# Reading a nanobody interface with the toxin HicA

The target is HicA from Alphaproteobacteria, the toxin of a bacterial toxin–antitoxin pair, and the binder is a 123-residue nanobody. Every structure here is a model, and every effect on binding comes from calculation rather than experiment.

Target sequence: MPKRPKTKDIIKRLKSEGYVQKATEGSHKHFVHPDFPGKITVVVSKAEQSIGVLREIYRQAKWKWPPE

Starting nanobody: QVQLQESGGGLVQAGGSLRVSCAASGRTSRLYYMAWFRQAPGKEREFLAAMNIHGRTAYGDSVRGRFTISRDYAKNSVDLQLDGLRPEDTAVYYCAASEGAYRARRAEVYLYWGQGTQVTVSS

Backbone model:
């Protein structure tokens, strides 16, 4: 049963691991890491991400799935 | 403190392959990046590759596609596989480690350095 971290905690973790926010597009924030390719998208209008978006964030950041 | 020890350097013919390894010891739990750099005489240290604690990797542009960073759990090491070697790859290869999660390509962010291992590629 994966625990669903709050959107604010996902963003805090991304920033602590060196990701920086690029331009915001409405309810979407895009994060890039200067050392790695690609971008991670977080839907900031939601207190928690859908399970599909959450899995994609974890896959891109290589965080251990499921959340603890 | 953290100690880093490189191994695996040597002489190899152009087009050949070599694997260099970096063993880390001491208080390694705070390390975020392990990286490889190289330095040829008269040049600045050049970033080759880095791996973070999650296994994400970054490569220098000049070596992308030819060098592969990996973790060897059996040897407790972070290795760099050097393929398609050219004489211009001749250099001292250095392992480095950082506790910070930022700017892995910048040599100045790395607190711990090994002594280096010589790689010489003959034509």
């Amino acid at each position: 049963m994966p625990k669903r971290p709050k959107t604010k905690d996902i963003i805090k973790r991304l920033k602590s691991e060196g990701y920086v926010q690029k331009a915001t597009e409405g309810s979407h924030k895009h994060f890039v890491h200067p050392d790695f390719p690609g971008k991670i998208t977080v839907v900031v209008s939601k207190a928690e991400q859908s399970i599909g978006v959450l899995r994609e964030i974890y896959r891109q950041a290589k965080w251990k799935w499921p959340p603890e | 403190q953290v100690q880093l020890q490189e191994s695996g350097g040597g002489l190899v013919q152009a087009g050949g392959s070599l694997r260099v390894s970096c063993a880390a010891s001491g208080r390694t739990s705070r390390l975020y990046y392990m990286a490889w750099f190289r330095q040829a005489p008269g040049k600045e240290r050049e970033f080759l590759a880095a791996m973070n604690i999650h296994g994400r990797t970054a490569y220098g542009d000049s070596v992308r596609g030819r060098f592969t960073i990996s973790r060897d759990y059996a040897k407790n090491s972070v290795d760099l596989q050097l393929d398609g070697l050219r004489p211009e790859d001749t250099a001292v290869y250095y392992c480095a480690a950082s506790e910070g999660a930022y700017r892995a390509r910048r040599a100045e962010v790395y607190l711990y350095w090994g002594q280096g291992t010589q790689v010489t590629v003959s034509s």

Residues are numbered sequentially along each chain, not by an antibody scheme. Position 33 comes up in both: H33 is the target's, while Y33 is the nanobody's.

The starting design uses all three CDR loops. In CDR1, Y32 lies against the target's helical E17 and hydrogen bonds to it, while Y33 bonds to the target's D35 and leans on its F36. In CDR2, N52 and A58 also meet F36, and H54 bonds to E17 while resting against the target's K62 and W63. R56 lies along the target's F36, A61 and K62, with hydrogen bonds to Y19 and to the backbone of P37 and Q60.

In CDR3, A101 and Y102 touch the target's E17 and G18, respectively. The backbone of A101 bonds to the target's H33, the backbone of R103 and A104 bonds to D35, and R105 bonds to the backbone of D35. All mutations below are in the nanobody. Each design is built from and compared with the reference, the best design up to that point.

Design 1. Y32L+Y33I+R56K+R103F leaves predicted binding about where it was. L32 has no lasting contact with the target's E17, and I33 gives up the bond to D35 and only grazes F36. K56, however, reproduces the arginine's contacts, including the bond to the target's Y19, which suggests that another long, positive side chain can do this job. F103 keeps its bond to D35, which is made by the backbone and needs no particular side chain. The starting design remains the reference.

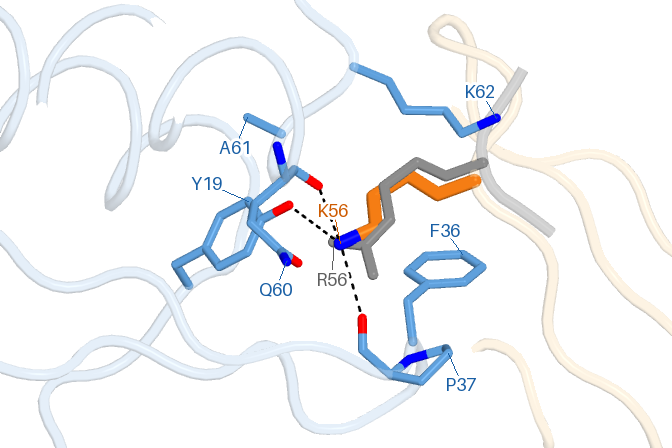
R56K with target residues Y19, F36, P37, Q60, A61 and K62, showing the old side chain in gray, the new one in orange and the target's residues in blue. Only one of the repeated predictions is pictured each time, with dashes for its possible hydrogen bonds; the text counts only contacts that most of the models share.

Design 2. A58L makes no appreciable difference to predicted binding. Alanine touches only the target's F36, whereas the longer leucine reaches D35 as well. Elsewhere, the nanobody's Y102 settles against the target's P34, but its N52 loses contact with F36. These changes may simply offset one another, and the mutation is not kept.

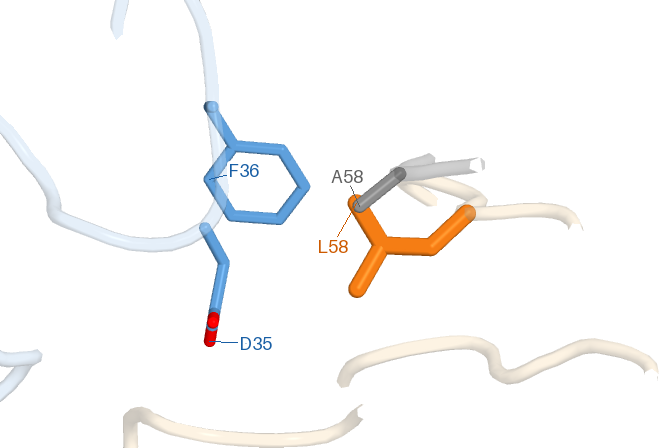
A58L beside the target's D35 and F36.

Design 3. Y32T+Y33D+N52L+R103V gives a predicted loss. The complex cannot be modelled reliably, so there are no new contacts to read. The mutations remove the rings that lay against the target's E17 and F36, and D33 would put a negative charge beside the target's D35. Repulsion is a plausible cause, but no single mutation can be blamed. The reference stands.

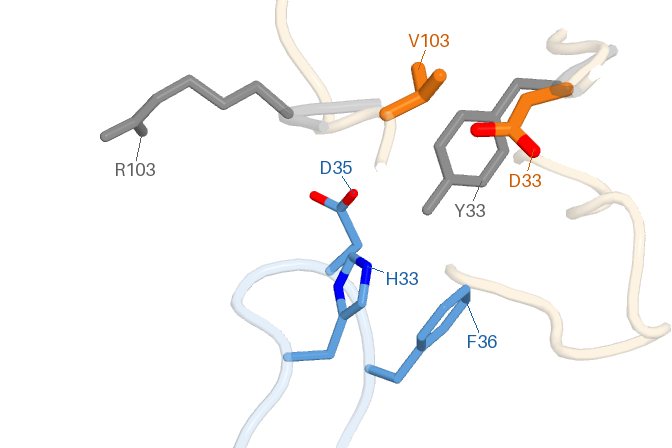
R103V and Y33D, laid onto the reference pose, with the target's H33, D35 and F36.

Design 4. Y32F brings a predicted gain. Removing the hydroxyl ends the hydrogen bond to the target's E17, yet the ring still lies against that residue. A glutamate offers a short hydrocarbon stretch as well as a charged tip, and the ring contact seems to be the useful part here. The hydroxyl's bond may not repay the cost of displacing water from both partners. This design becomes the reference.

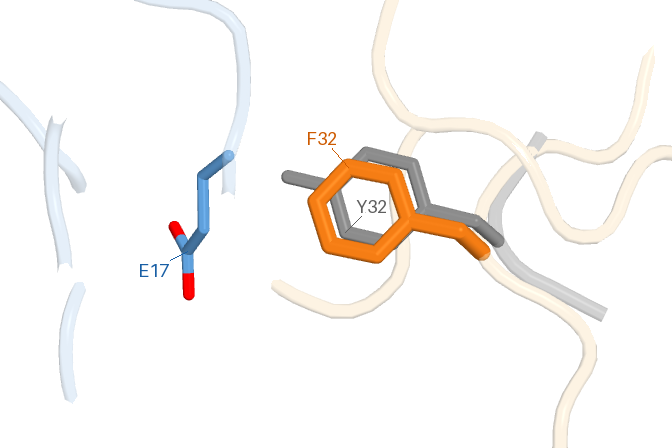
Y32F next to the target's E17.

Design 5. With I53R+Y102G+V109L+L111D, predicted binding is essentially unchanged. Positions 53, 109 and 111 make no persistent contact before or after. Y102 only skims the target's G18, P34 and D35 in the reference, and glycine retains just a faint touch on D35. The nanobody's Y33 switches its hydrogen bond from D35 to the target's H33, and A58 sits closer against D35 and F36, while the backbone bonds from A101 and R103 disappear. The interface is rearranged without net benefit, and none of these mutations is kept.

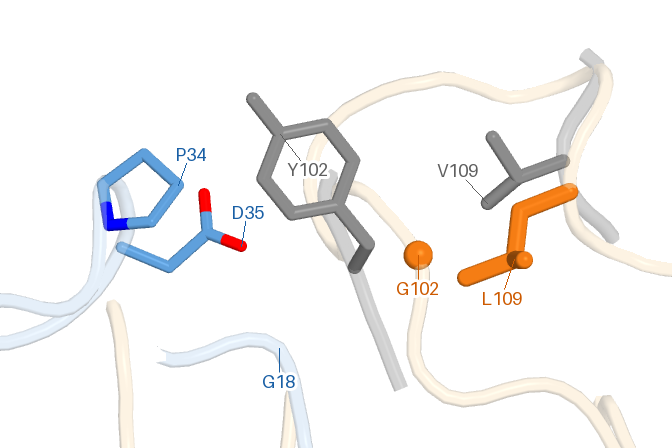
Y102G and V109L, shown with the target's G18, P34 and D35.

Design 6. A large predicted loss follows from F32Y+Y33F+A104I+R105V. No dependable pose emerges. F32Y undoes the earlier gain, and Y33F removes the hydroxyl that bonded to the target's D35. In CDR3, the backbone of A104 bonds to D35 and R105 brushes it. Isoleucine and valine branch close to the backbone and could distort this stretch, though their effect cannot be separated from the CDR1 changes. The reference is unchanged.

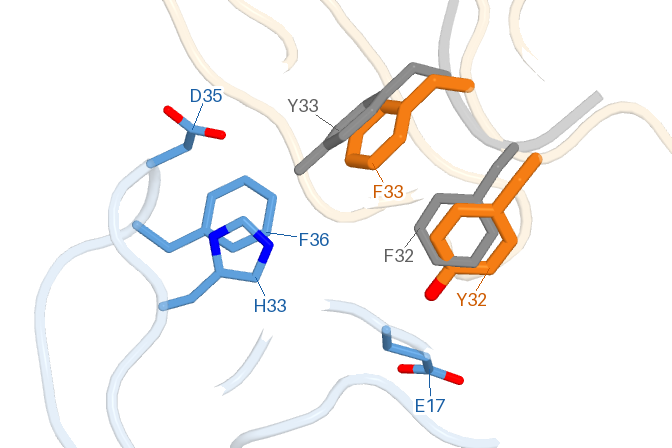
Y33F and F32Y with the target's E17, H33, D35 and F36.

Design 7. A58L, now made alongside F32, produces a predicted loss. Leucine again fills the space against the target's D35 and F36, which alanine only just reaches in this reference. At the same time, the nanobody's R56 loses its contact with the target's A61. The added bulk may improve the local fit at a neighbor's expense, so more contact at the mutated position need not mean a better interface. A58 stays.

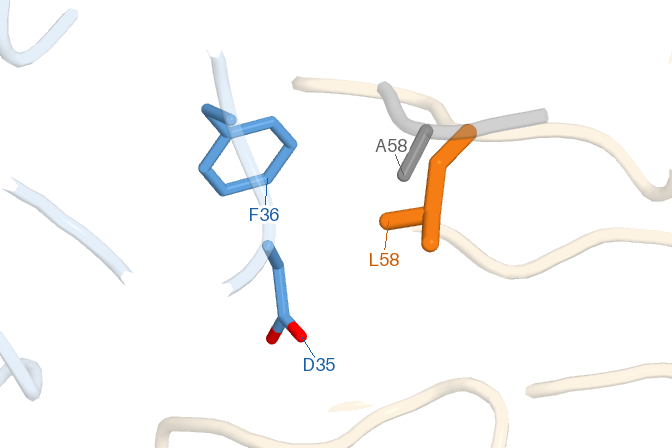
A58L against the target's D35 and F36.

Design 8. H54W causes a large predicted loss. In the reference, the histidine hydrogen bonds to the target's E17 and nestles among E17, K62 and W63. With tryptophan, the nanobody has no trustworthy placement on the target. The likely reading is that this site suits a compact polar ring, and that the larger indole cannot fit while preserving the bond. H54 is retained.

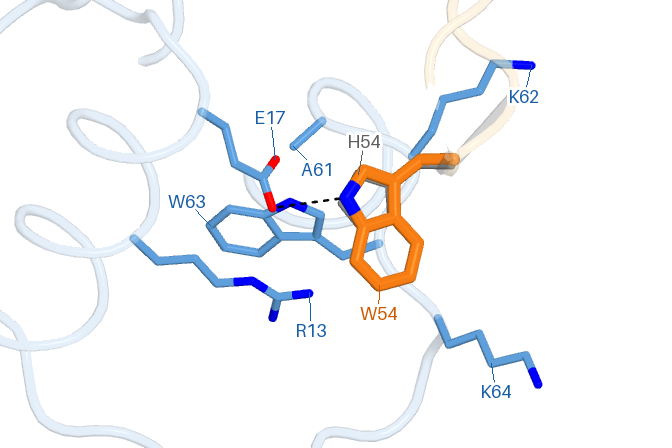
H54W among the target's R13, E17, A61, K62, W63 and K64.

Design 9. For R105P, the result is a large predicted loss. The arginine makes only glancing contact with the target's D35, so losing that contact hardly explains why the modelled pose becomes uncertain. Proline restricts backbone angles and lacks an amide hydrogen. It may therefore reshape the adjoining CDR3 segment, where positions 103 and 104 bond to D35 through their backbone. R105 stays.

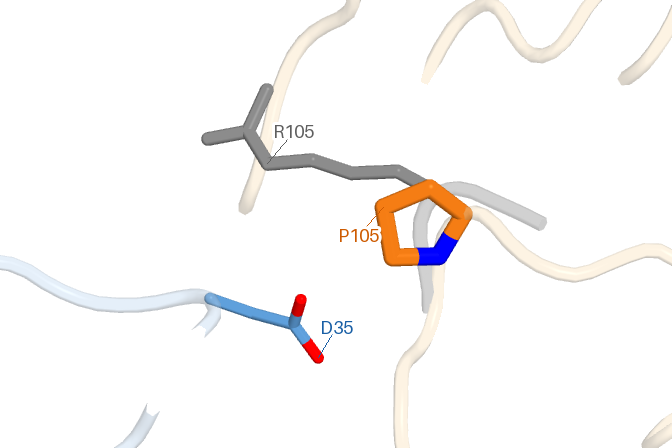
R105P near the target's D35.

Design 10. A58F registers a predicted loss. The new ring presses against the target's D35 and F36, but the nanobody's Y33 comes away from F36, and R56 loses both its contact with A61 and its bond to the backbone of P37. The disruption is wider than with leucine, suggesting that a rigid ring crowds the other residues gathered around F36. The reference keeps its alanine.

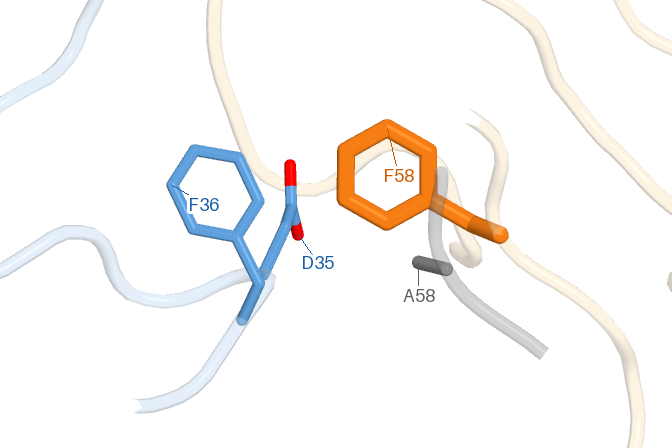
A58F beside the target's D35 and F36.

Design 11. F32Y+H54R+S98T+Y102I leads to a large predicted loss, and the model offers no reliable arrangement of the complex. In the reference, S98 has no steady contact and Y102 is peripheral, so suspicion falls more on the other mutations. F32Y restores the less favored tyrosine. H54R could in principle pair with the target's E17, but it also brings a long, positive side chain near K62. That would fit a need for histidine's compact shape, although this design does not isolate it. Nothing is carried forward.

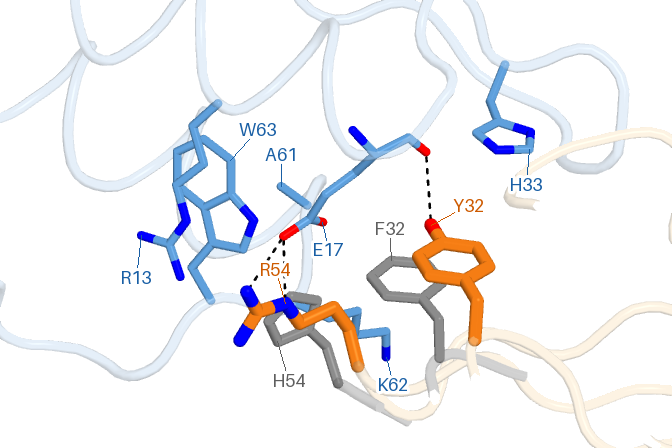
H54R and F32Y with the target's R13, E17, H33, A61, K62 and W63.

Design 12. Y33F+N52D+Y102A+R103Y yields a predicted gain. F33 keeps its ring against the target's F36 without the bond to D35, and D52 meets F36 more fully than asparagine did. A102 and Y103 both rest on the target's P34, while the backbone bond from position 103 to D35 survives. Proline's ring is a good nonpolar partner for a methyl group or an aromatic face, so better coverage of P34 may contribute, but the credit belongs to the set. The gain comes even though R56 lets go of the target's A61 and the backbone of P37. This design is the new reference.

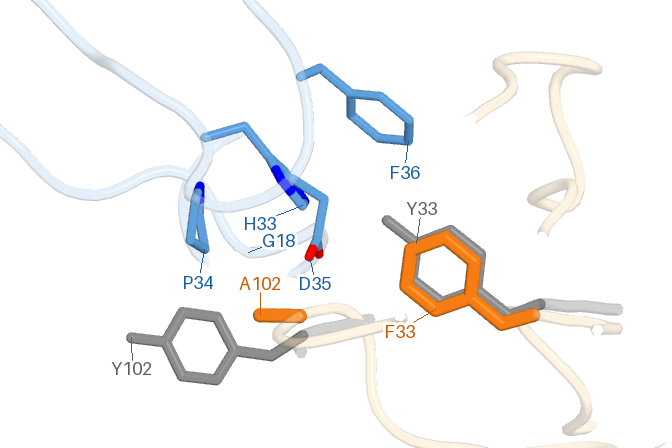
Y33F and Y102A with the target's G18, H33, P34, D35 and F36.

Design 13. On this reference, A58L delivers a predicted gain. As before, leucine turns alanine's light touch into close contact with the target's D35 and F36, and here the nanobody's D52 eases away from F36. The same mutation was neutral in design 2 and a predicted loss in design 7. One possible explanation is that R56 has already released the target's A61, so leucine no longer carries that cost, though the contacts do not settle the matter. L58 joins the reference.

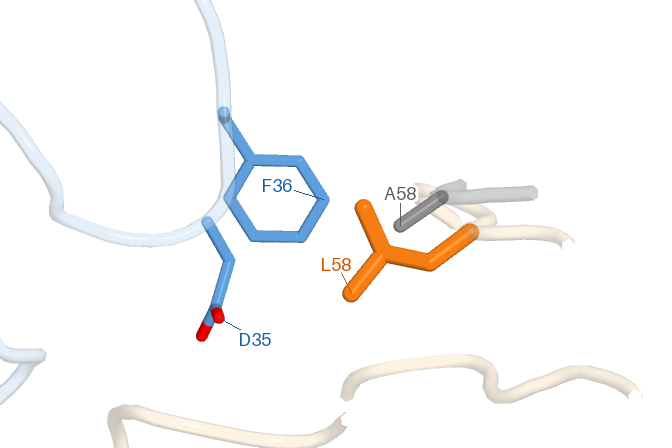
A58L next to the target's D35 and F36.

Design 14. R56W results in a large predicted loss. The reference arginine stretches along the target's F36 and K62 and hydrogen bonds to Y19, whereas the tryptophan variant finds no convincing pose. Since lysine kept the arginine's contacts in design 1, the site appears to want a slender, flexible chain ending in a charged hydrogen-bond donor. A broad, rigid ring is a poor imitation of that. R56 is retained.

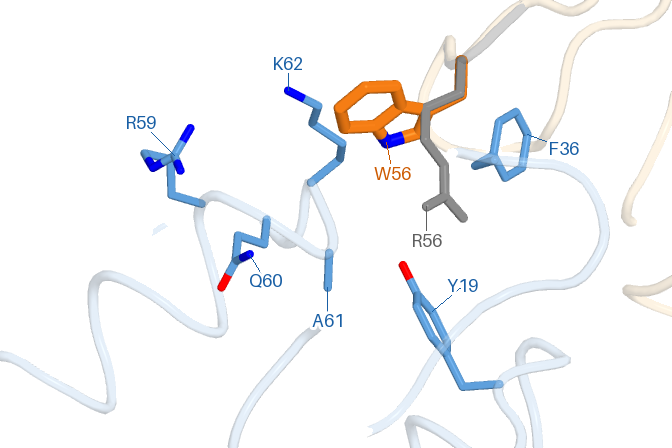
R56W, laid onto the reference pose, with the target's Y19, F36, R59, Q60, A61 and K62.

Design 15. F33Y+D52N+L58H+Y103R incurs a large predicted loss, with no pose firm enough to interpret. Positions 33, 52 and 103 revert to their starting residues, which removes the ring that covered the target's P34. Histidine also replaces the leucine against D35 and F36 with a more polar, rigid group. Poorer nonpolar contact along this target loop is a reasonable guess, but the individual effects are unknown. The reference holds.

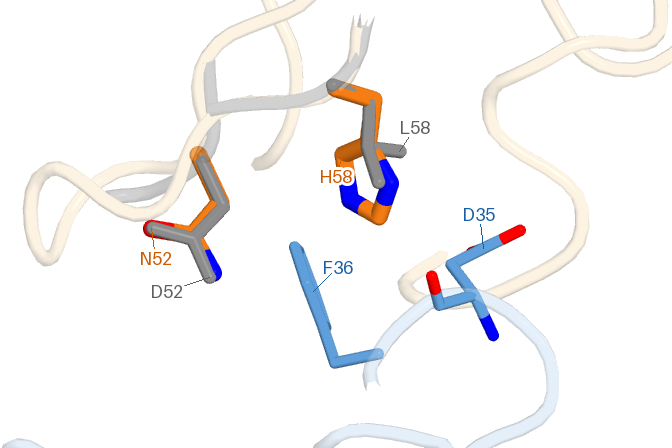
L58H and D52N, laid onto the reference pose, with the target's D35 and F36.

Design 16. F32Y+T57V+L58M+Y103N shows a large predicted loss. Most contacts persist: Y32 lies against the target's E17, V57 grazes F36 as threonine did, and M58 touches D35 and F36 as leucine did. N103 keeps the backbone bond to D35 but no longer covers P34. That lost contact and the returning hydroxyl at position 32 are plausible contributors, although the modest contact changes do not fully explain the size of the loss. These mutations are not kept.

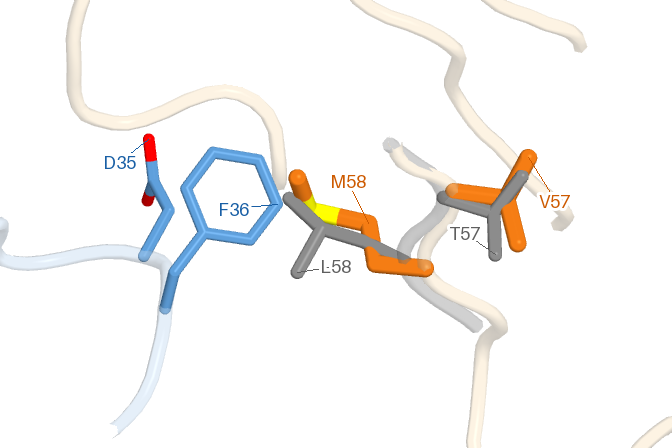
L58M and T57V beside the target's D35 and F36.

The best design overall is design 13, which carries Y32F+Y33F+N52D+A58L+Y102A+R103Y. It shows a large predicted gain over the starting nanobody, and its interface is modelled with confidence.

Final nanobody: QVQLQESGGGLVQAGGSLRVSCAASGRTSRLFFMAWFRQAPGKEREFLAAMDIHGRTLYGDSVRGRFTISRDYAKNSVDLQLDGLRPEDTAVYYCAASEGAAYARRAEVYLYWGQGTQVTVSS

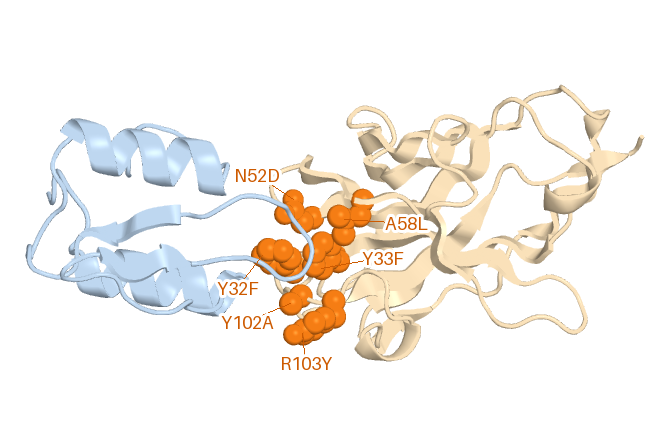
The whole final complex, with the target in pale blue, the nanobody in pale orange and the side chains that differ from the start as orange spheres.

The predictions favor a binder that covers the target's P34–D35–F36 loop with largely nonpolar side chains while keeping well-placed hydrogen bonds around it. At nanobody position 32, they prefer phenylalanine to tyrosine against the target's E17. F33 and L58 cover the target's F36, with leucine helping only in the setting established by design 12. A102 and Y103 cover the target's P34, though their benefit, like that of F33 and D52, is seen only as part of a group.

The favored polar contacts come from a compact histidine at position 54, bonded to the target's E17 beside K62 and W63, and a long, positive side chain at position 56, bonded to the target's Y19. The CDR3 backbone supplies the rest, reaching the target's H33 from position 101 and D35 from positions 103 and 104. The predictions argue against tryptophan at 54 or 56, phenylalanine at 58 and proline at 105, and, less directly, against an acidic residue at 33 or bulky branching at 104.